Antibody Fv design against a bacterial GST N-terminal domain-containing protein

Target sequence: MLELYANAGCPYCQKVLKKLSELQIDFIWRSHDFMAGEKSWGFKIGGKTQVPLLLDQQKGVVMYESDSILEYLDEKYS

Starting Fv, with heavy (H:) and light (L:) chains each numbered sequentially: VH: EVQLVESGGGLVQPGGSLRLSCAASGYSIIYDYMNWVRQAPGKGLEWVGRIESASGTTQYSGKFKGRFTISADTSKNTAYLQMNSLRAEDTAVYYCARGDSLGGKEGDVWGQGTLVTVSS VL: DIQMTQSPSSLSASVGDRVTITCRSSQSLKGKFGRIRLEWYQQKPGKAPKLLIYKASSLQSGVPSRFSGSGSGTDFTLTISSLQPEDFATYYCFQNRETPFTFGQGTKVEIK

Predicted starting complex, target first:
């Protein structure tokens, strides 16, 4: 199961959401808690407080940057 | 219907300045890149640069370094190309083209172009 | 910078002919996750360019199926399987693998 650390108002996160929908991929939306700072799960997993962050545990992938995430999803998932 | 319309072209003297506009309709530019591409009369296509509208991040062909600046105003759904220190060799039709991140396409929609003539 | 070289610079062919245009890049156009970042554009006189092919082989919506693209490394081909009168145009390859993005010099297709 893919996980996306994200915020609804972030245009980059919205681009990734649109791609996941196009590919019909079920995933876990993880609302990023900017107030937690370095205590957030996104920071503990990825090392930054930025979104979007994609976690693909099955493939061992932790990835920032919406353009990279879009290419990854398109090329690795259908 | 998605459309791009360039404007602002015209006759300008060497050393002059001109600002081109690329007005988008039918979609929001904030989600995508906007490319500028030019074509001198009788010549091929040449990429000028692009902007990522959400961040304002730009990249340019080194040929235009320091003379051309790309910007976007997301509230007006418009991208701009500011051209300074114009030279005769900058005479061209200037196009804008939408770079679609979702499809990995760099020019799925184009404007019709605006002519810039640099002549004394 | 990635240089793009097209061949031939021009050609003449008859309606119904199979036409092949080649494009060579100075570096691989394969992206980080395997996407081939090569596009083909058609431009008719006095008109804006039109996207035909993206990702080397994917046909853009609304483009006739007689157009096809192939290649995966540094050598790429655009094929028109049966040339039609409306295919009189100049064709450009284009890389979007790394900035600055670059076009080939173009191939002018003339109908005999």

All structures and outcomes here are computed predictions, with no affinity measurements behind them.

The first candidate carries L:K55->W in CDR-L2, and it ranks far lower than the starting design, our initial baseline. L:K55 only grazes the target's E75 (target residues go without a prefix). With tryptophan there, the model no longer places the antibody with confidence. Losing such a light contact hardly explains this, but the mutation also swaps a flexible positive side chain for a bulky ring beside an acidic helix, which may be poor for both charge and fit.

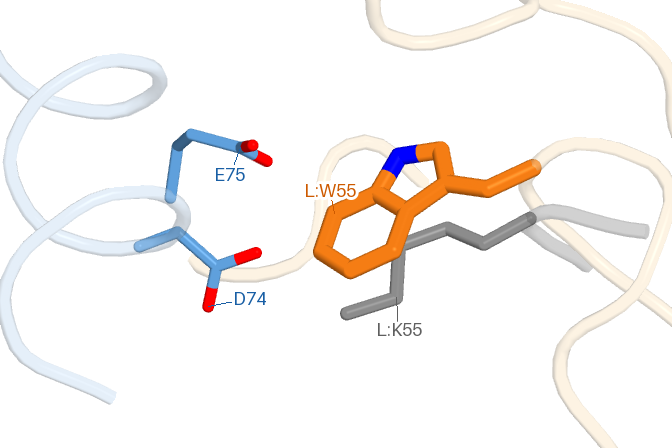
L:K55->W is shown near target D74 and E75, with the old side chain in gray, the new one in orange and target residues in blue. Here and below, any dashes link polar atoms that lie close in one sampled model; only those that persist from model to model count as bonds in the text.

Next comes H:E52->D in CDR-H2, and the modelled interaction gets stronger. The glutamate lies against Y12, but its carboxylate is close to another negative charge, D67. Aspartate, one methylene shorter, stays against Y12, adds a hydrogen bond to it and no longer has that close approach to D67. The shorter reach probably turns a repulsive arrangement into a useful one. H:D52 joins the baseline.

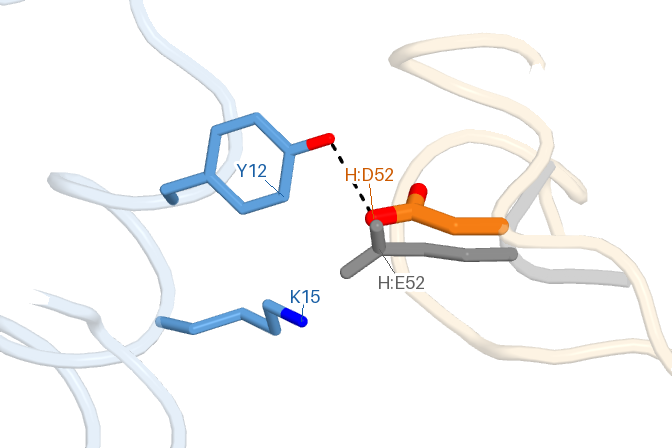
H:E52->D is shown with target Y12 and K15.

With H:L102->F in CDR-H3, the candidate ranks far lower. The leucine rests against K18 and K19 on a target helix, and there is a backbone hydrogen bond with K19. The long aliphatic stems of lysines make a reasonable surface for a leucine. Phenylalanine is also hydrophobic, yet it gives no reliable docked structure, so I suspect its broad, rigid ring is the wrong shape for this spot.

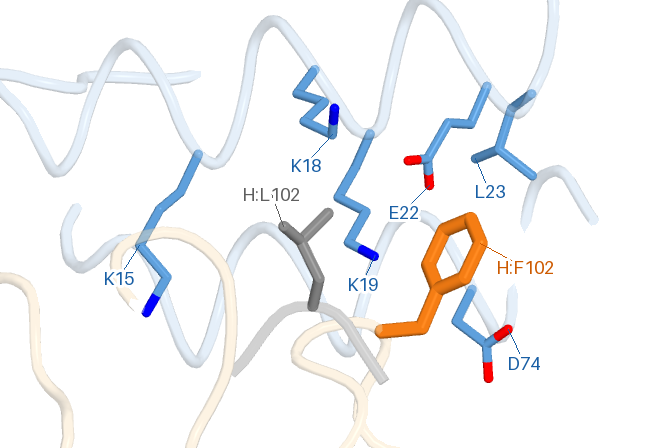
H:L102->F is shown with target K15, K18, K19, E22, L23 and D74.

Pairing L:F33->I with L:R37->K, both in CDR-L1, makes the modelled interaction weaker. L:F33 spreads across M63 on a strand and S68, E71, Y72 and E75 on a helix, with a backbone hydrogen bond to E71. Isoleucine keeps E71, Y72 and E75 but loses the rest, including the hydrogen bond. L:K37 preserves the arginine's salt bridge to E71. Elsewhere, L:K55 gains a salt bridge to E75 and H:Y31 stops packing against Q14. The smaller footprint at L:33 is the likelier cause, though the two mutations cannot be separated.

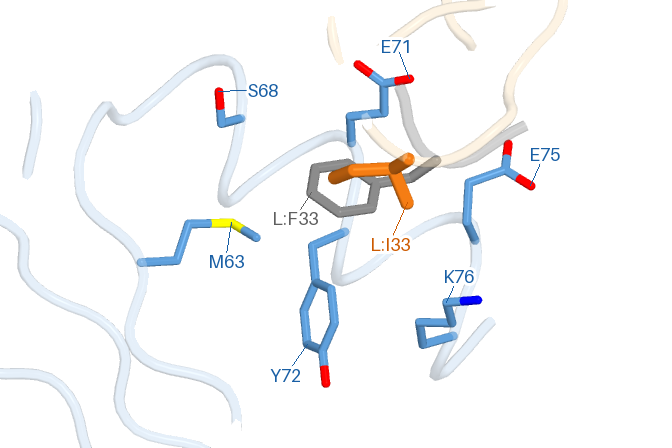
L:F33->I is shown with target M63, S68, E71, Y72, E75 and K76.

L:F33->W on its own ranks far below the baseline. The broad contact that phenylalanine makes from M63 to E75 gives way to a complex too uncertain to interpret. Aromatic character is evidently not enough, and the larger indole may not fit where the phenyl ring lies.

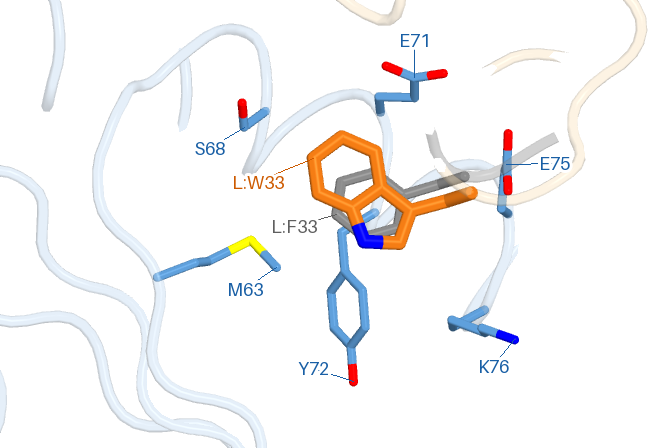
L:F33->W is shown with target M63, S68, E71, Y72, E75 and K76.

The combination of H:D52->F and L:F33->N leaves the modelled interaction much weaker, with no trustworthy placement of the antibody. The heavy chain gives up the carboxylate that hydrogen-bonds to Y12, while the light chain trades the ring covering M63 and Y72 for a small amide. Both contact regions change at once, so this candidate cannot say how much each matters.

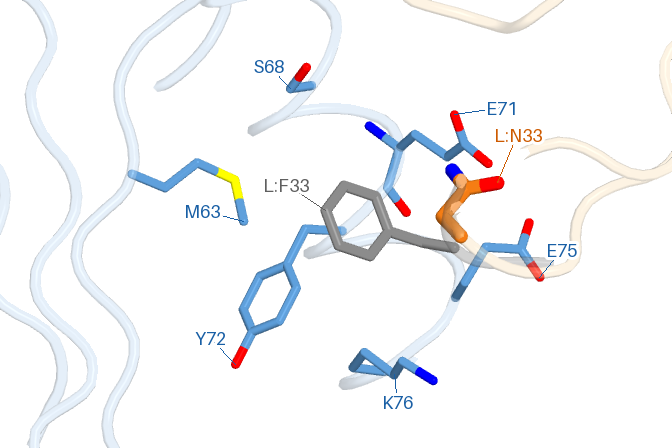
L:F33->N is shown with the variant laid onto the earlier design's pose, beside target M63, S68, E71, Y72, E75 and K76.

A candidate with H:D52->P and L:R35->I ranks far lower. In the baseline, L:R35 in CDR-L1 lies along E71 and E75, forms salt bridges with D74 and E75, and has a backbone hydrogen bond with E71. Isoleucine cannot pair with those acids. Proline, for its part, cannot reproduce the aspartate's hydrogen bond to Y12 and may distort CDR-H2. No dependable complex emerges, and either mutation could be responsible.

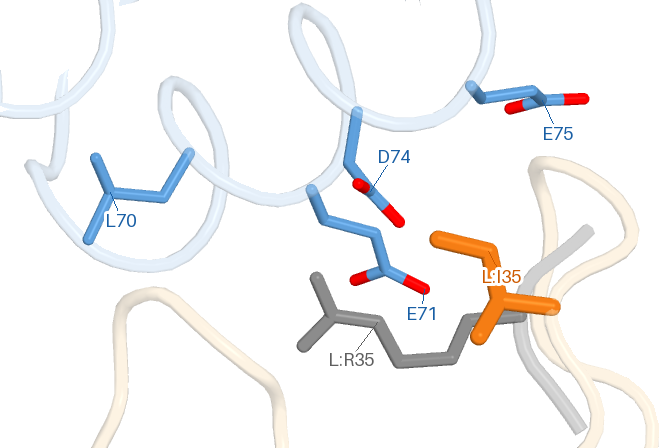
L:R35->I is shown with target L70, E71, D74 and E75.

When H:Y31->A in CDR-H1 is combined with H:L102->G, the modelled interaction gets weaker. The tyrosine sits against P11 and Q14, hydrogen-bonds to Q14 and has a backbone hydrogen bond with K15, whereas alanine merely brushes K15. Glycine gives up the leucine's hold on K18 and K19 and makes only glancing contact with L70, E71 and D74. The antibody still docks, but the two truncations strip away much of its contact with this helix, which plausibly explains the drop.

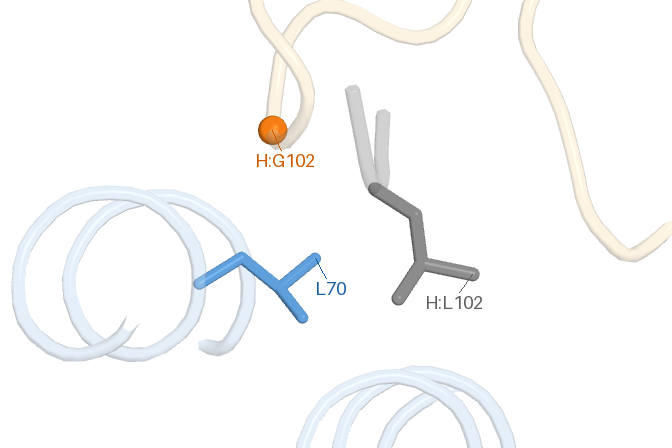
H:L102->G is shown near target L70, with the old binder laid onto the new pose.

At the same positions, H:Y31->V with H:L102->M ranks far lower. The tyrosine's contacts around Q14 and the leucine's with K18 and K19 are replaced by no convincing arrangement at all. Valine lacks the ring and hydroxyl, and methionine is longer and more flexible than leucine. Since alanine and glycine do less harm, a poorly fitting side chain may cost more than a missing one, but there are no new contacts to confirm that.

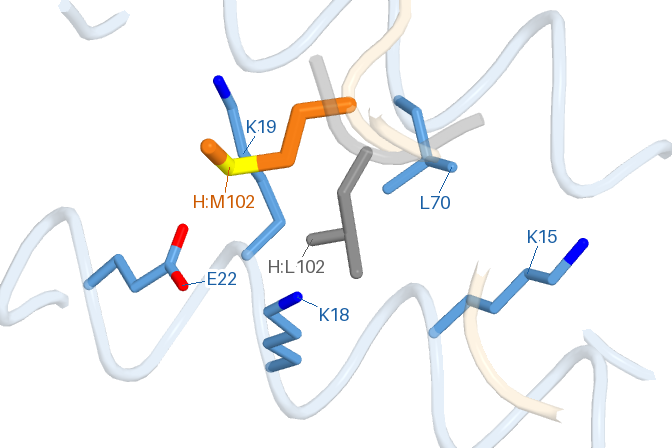
H:L102->M is shown with target K15, K18, K19, E22 and L70.

The next candidate has H:I30->L in CDR-H1 and L:G31->S in CDR-L1, and it ranks higher. H:I30 only skims P11 in the baseline, and leucine settles against it. L:G31 is at the fringe of E71, and serine forms a hydrogen bond with that glutamate, as a small hydroxyl donor is well suited to do. Either could account for the gain, and both go into the baseline.

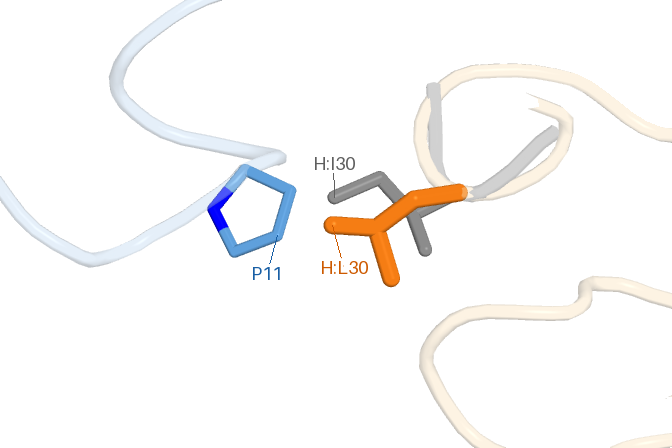
H:I30->L is shown with target P11.

H:Y31->H leaves the ranking about level. Histidine keeps the packing against P11 and K15 and the hydrogen bond to Q14, while losing the packing against Q14 and the backbone hydrogen bond with K15. A smaller polar ring seems able to do most of the tyrosine's job. The baseline keeps H:Y31.

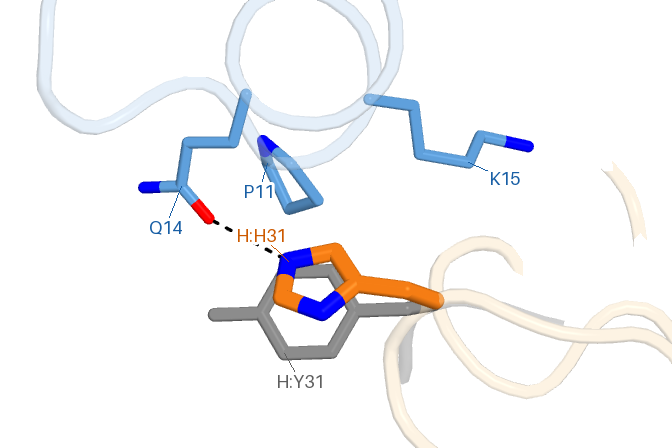
H:Y31->H is shown with target P11, Q14 and K15.

With H:L30->I and H:A54->Y, the modelled interaction gets stronger. The first mutation restores the original isoleucine, which now packs against P11 as the leucine did. In CDR-H2, tyrosine contacts the same P11 and Y12 as alanine, but a ring offers far more surface to a proline and another aromatic. That seems the likelier source of the gain, though it is not tested alone, and the gain comes despite H:S55 losing its backbone hydrogen bond with Y12. Both mutations carry forward.

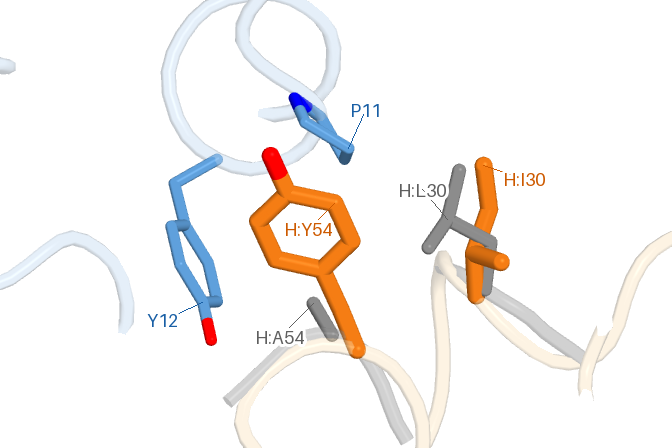
H:A54->Y and H:L30->I are shown with target P11 and Y12.

L:F33->N, this time alone, ranks lower. Asparagine hydrogen-bonds to E71 and stays against E71, Y72 and E75, and L:R35 picks up a salt bridge to E71. The contacts with M63 and S68 disappear, however, just as they do with isoleucine. The added polar interactions apparently cannot replace the phenyl ring's coverage. The drop is milder than when this mutation accompanies H:D52->F, hinting that the latter does harm of its own, although the baselines differ.

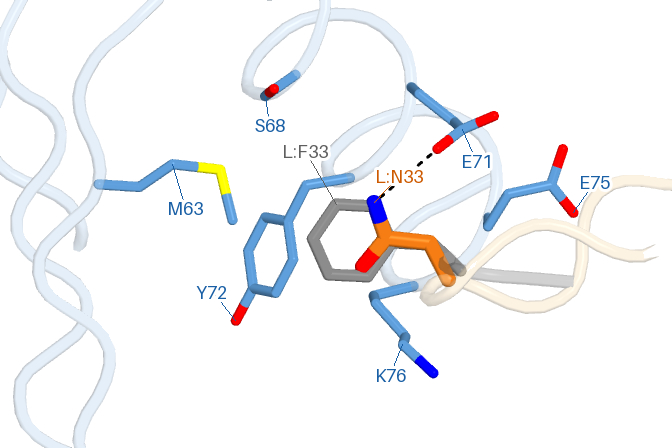
L:F33->N is shown with target M63, S68, E71, Y72, E75 and K76.

Combining H:Y31->F with L:K32->E in CDR-L1 leaves the modelled interaction essentially unchanged. Phenylalanine loses the hydrogen bond to Q14 but lies against P11, Q14 and K15 and keeps the backbone hydrogen bond with K15. L:32 is only at the edge of E71 whether it is lysine or glutamate, which may be why reversing its charge has no evident cost. Neither mutation is kept.

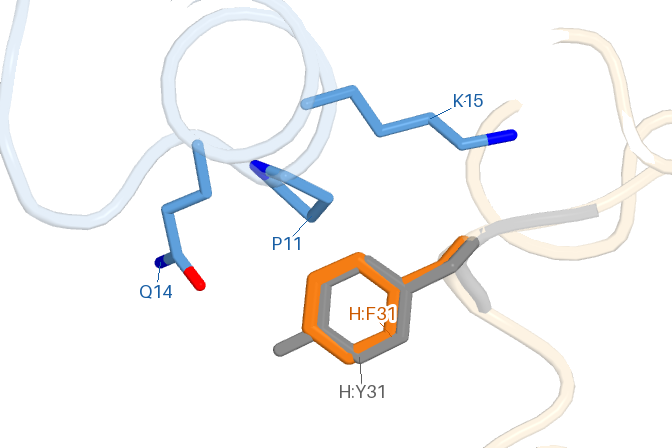
H:Y31->F is shown with target P11, Q14 and K15.

H:Y31->F together with H:G107->I in CDR-H3 ranks about the same as the baseline. The ring stays against P11 and Q14, again without the hydrogen bond to Q14, and neither glycine nor isoleucine at H:107 has a lasting contact with the target. H:L102 gains packing against K15, while H:Y33 loses its hydrogen bond to D67. Taken with the histidine result, this suggests that the ring at H:31 matters more than its hydroxyl. The baseline stands.

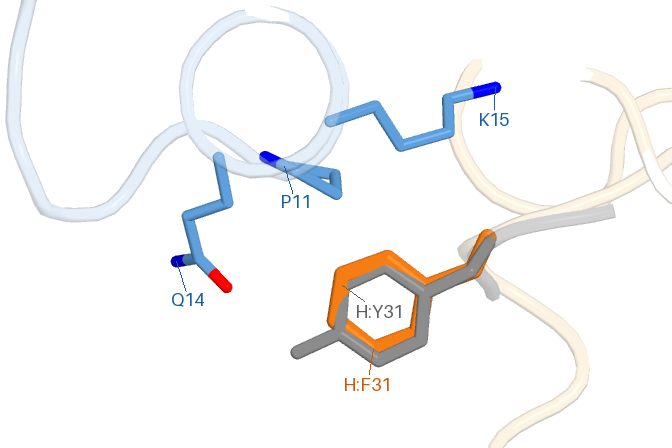
H:Y31->F is shown with target P11, Q14 and K15.

For H:I30->L with H:S101->D in CDR-H3, the modelled interaction is much weaker. Leucine packs against P11 just as isoleucine does. H:S101 hydrogen-bonds to K15, and one might expect aspartate to pair well with that lysine. Instead the hydrogen bond is lost and the carboxylate ends up near D67, a change that new packing of H:L102 against K15 does not offset. Because H:L30 was part of an earlier baseline, repulsion from D67 is the more probable cause, though the mutations are not separated.

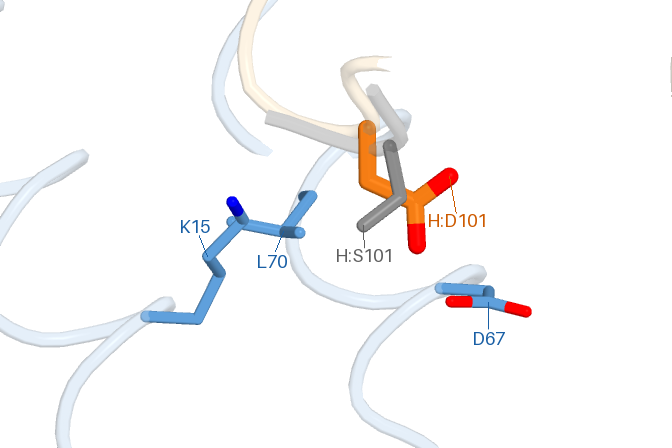
H:S101->D is shown with target K15, D67 and L70.

The best design overall carries H:E52->D, H:A54->Y and L:G31->S. It ranks far higher than the start, and its predicted interface is moderately confident.

Its sequence is: VH: EVQLVESGGGLVQPGGSLRLSCAASGYSIIYDYMNWVRQAPGKGLEWVGRIDSYSGTTQYSGKFKGRFTISADTSKNTAYLQMNSLRAEDTAVYYCARGDSLGGKEGDVWGQGTLVTVSS VL: DIQMTQSPSSLSASVGDRVTITCRSSQSLKSKFGRIRLEWYQQKPGKAPKLLIYKASSLQSGVPSRFSGSGSGTDFTLTISSLQPEDFATYYCFQNRETPFTFGQGTKVEIK

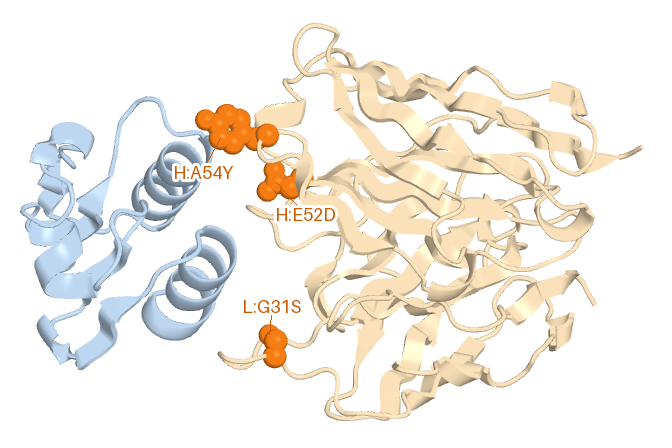
The whole final complex is shown with the target in pale blue, the binder in pale orange and side chains that differ from the start as orange spheres.

The predictions favor a binder that covers two helical surfaces with different chemistry. On the helix running from P11 to E22, they favor an aliphatic residue at H:30 against P11, a ring at H:31 against P11 and Q14, a short aspartate at H:52 hydrogen-bonding to Y12, and probably an aromatic at H:54 over P11 and Y12. A neutral serine at H:101 serves K15, and leucine at H:102 lies along K18, K19 and E22. On the acidic helix, the favored design offers hydroxyls from H:Y33 to D67 and from L:S31 to E71, with positive charge at L:35 for D74 and E75 and at L:37 for E71. Phenylalanine at L:33 spans this helix and M63 better than any replacement tried.

The predictions disfavor carboxylates that reach toward D67, larger rings at H:102 or L:33, and tryptophan at L:55. They also argue against shrinking L:33 or, on the evidence of paired mutations, giving up the ring at H:31 or the charge at L:35.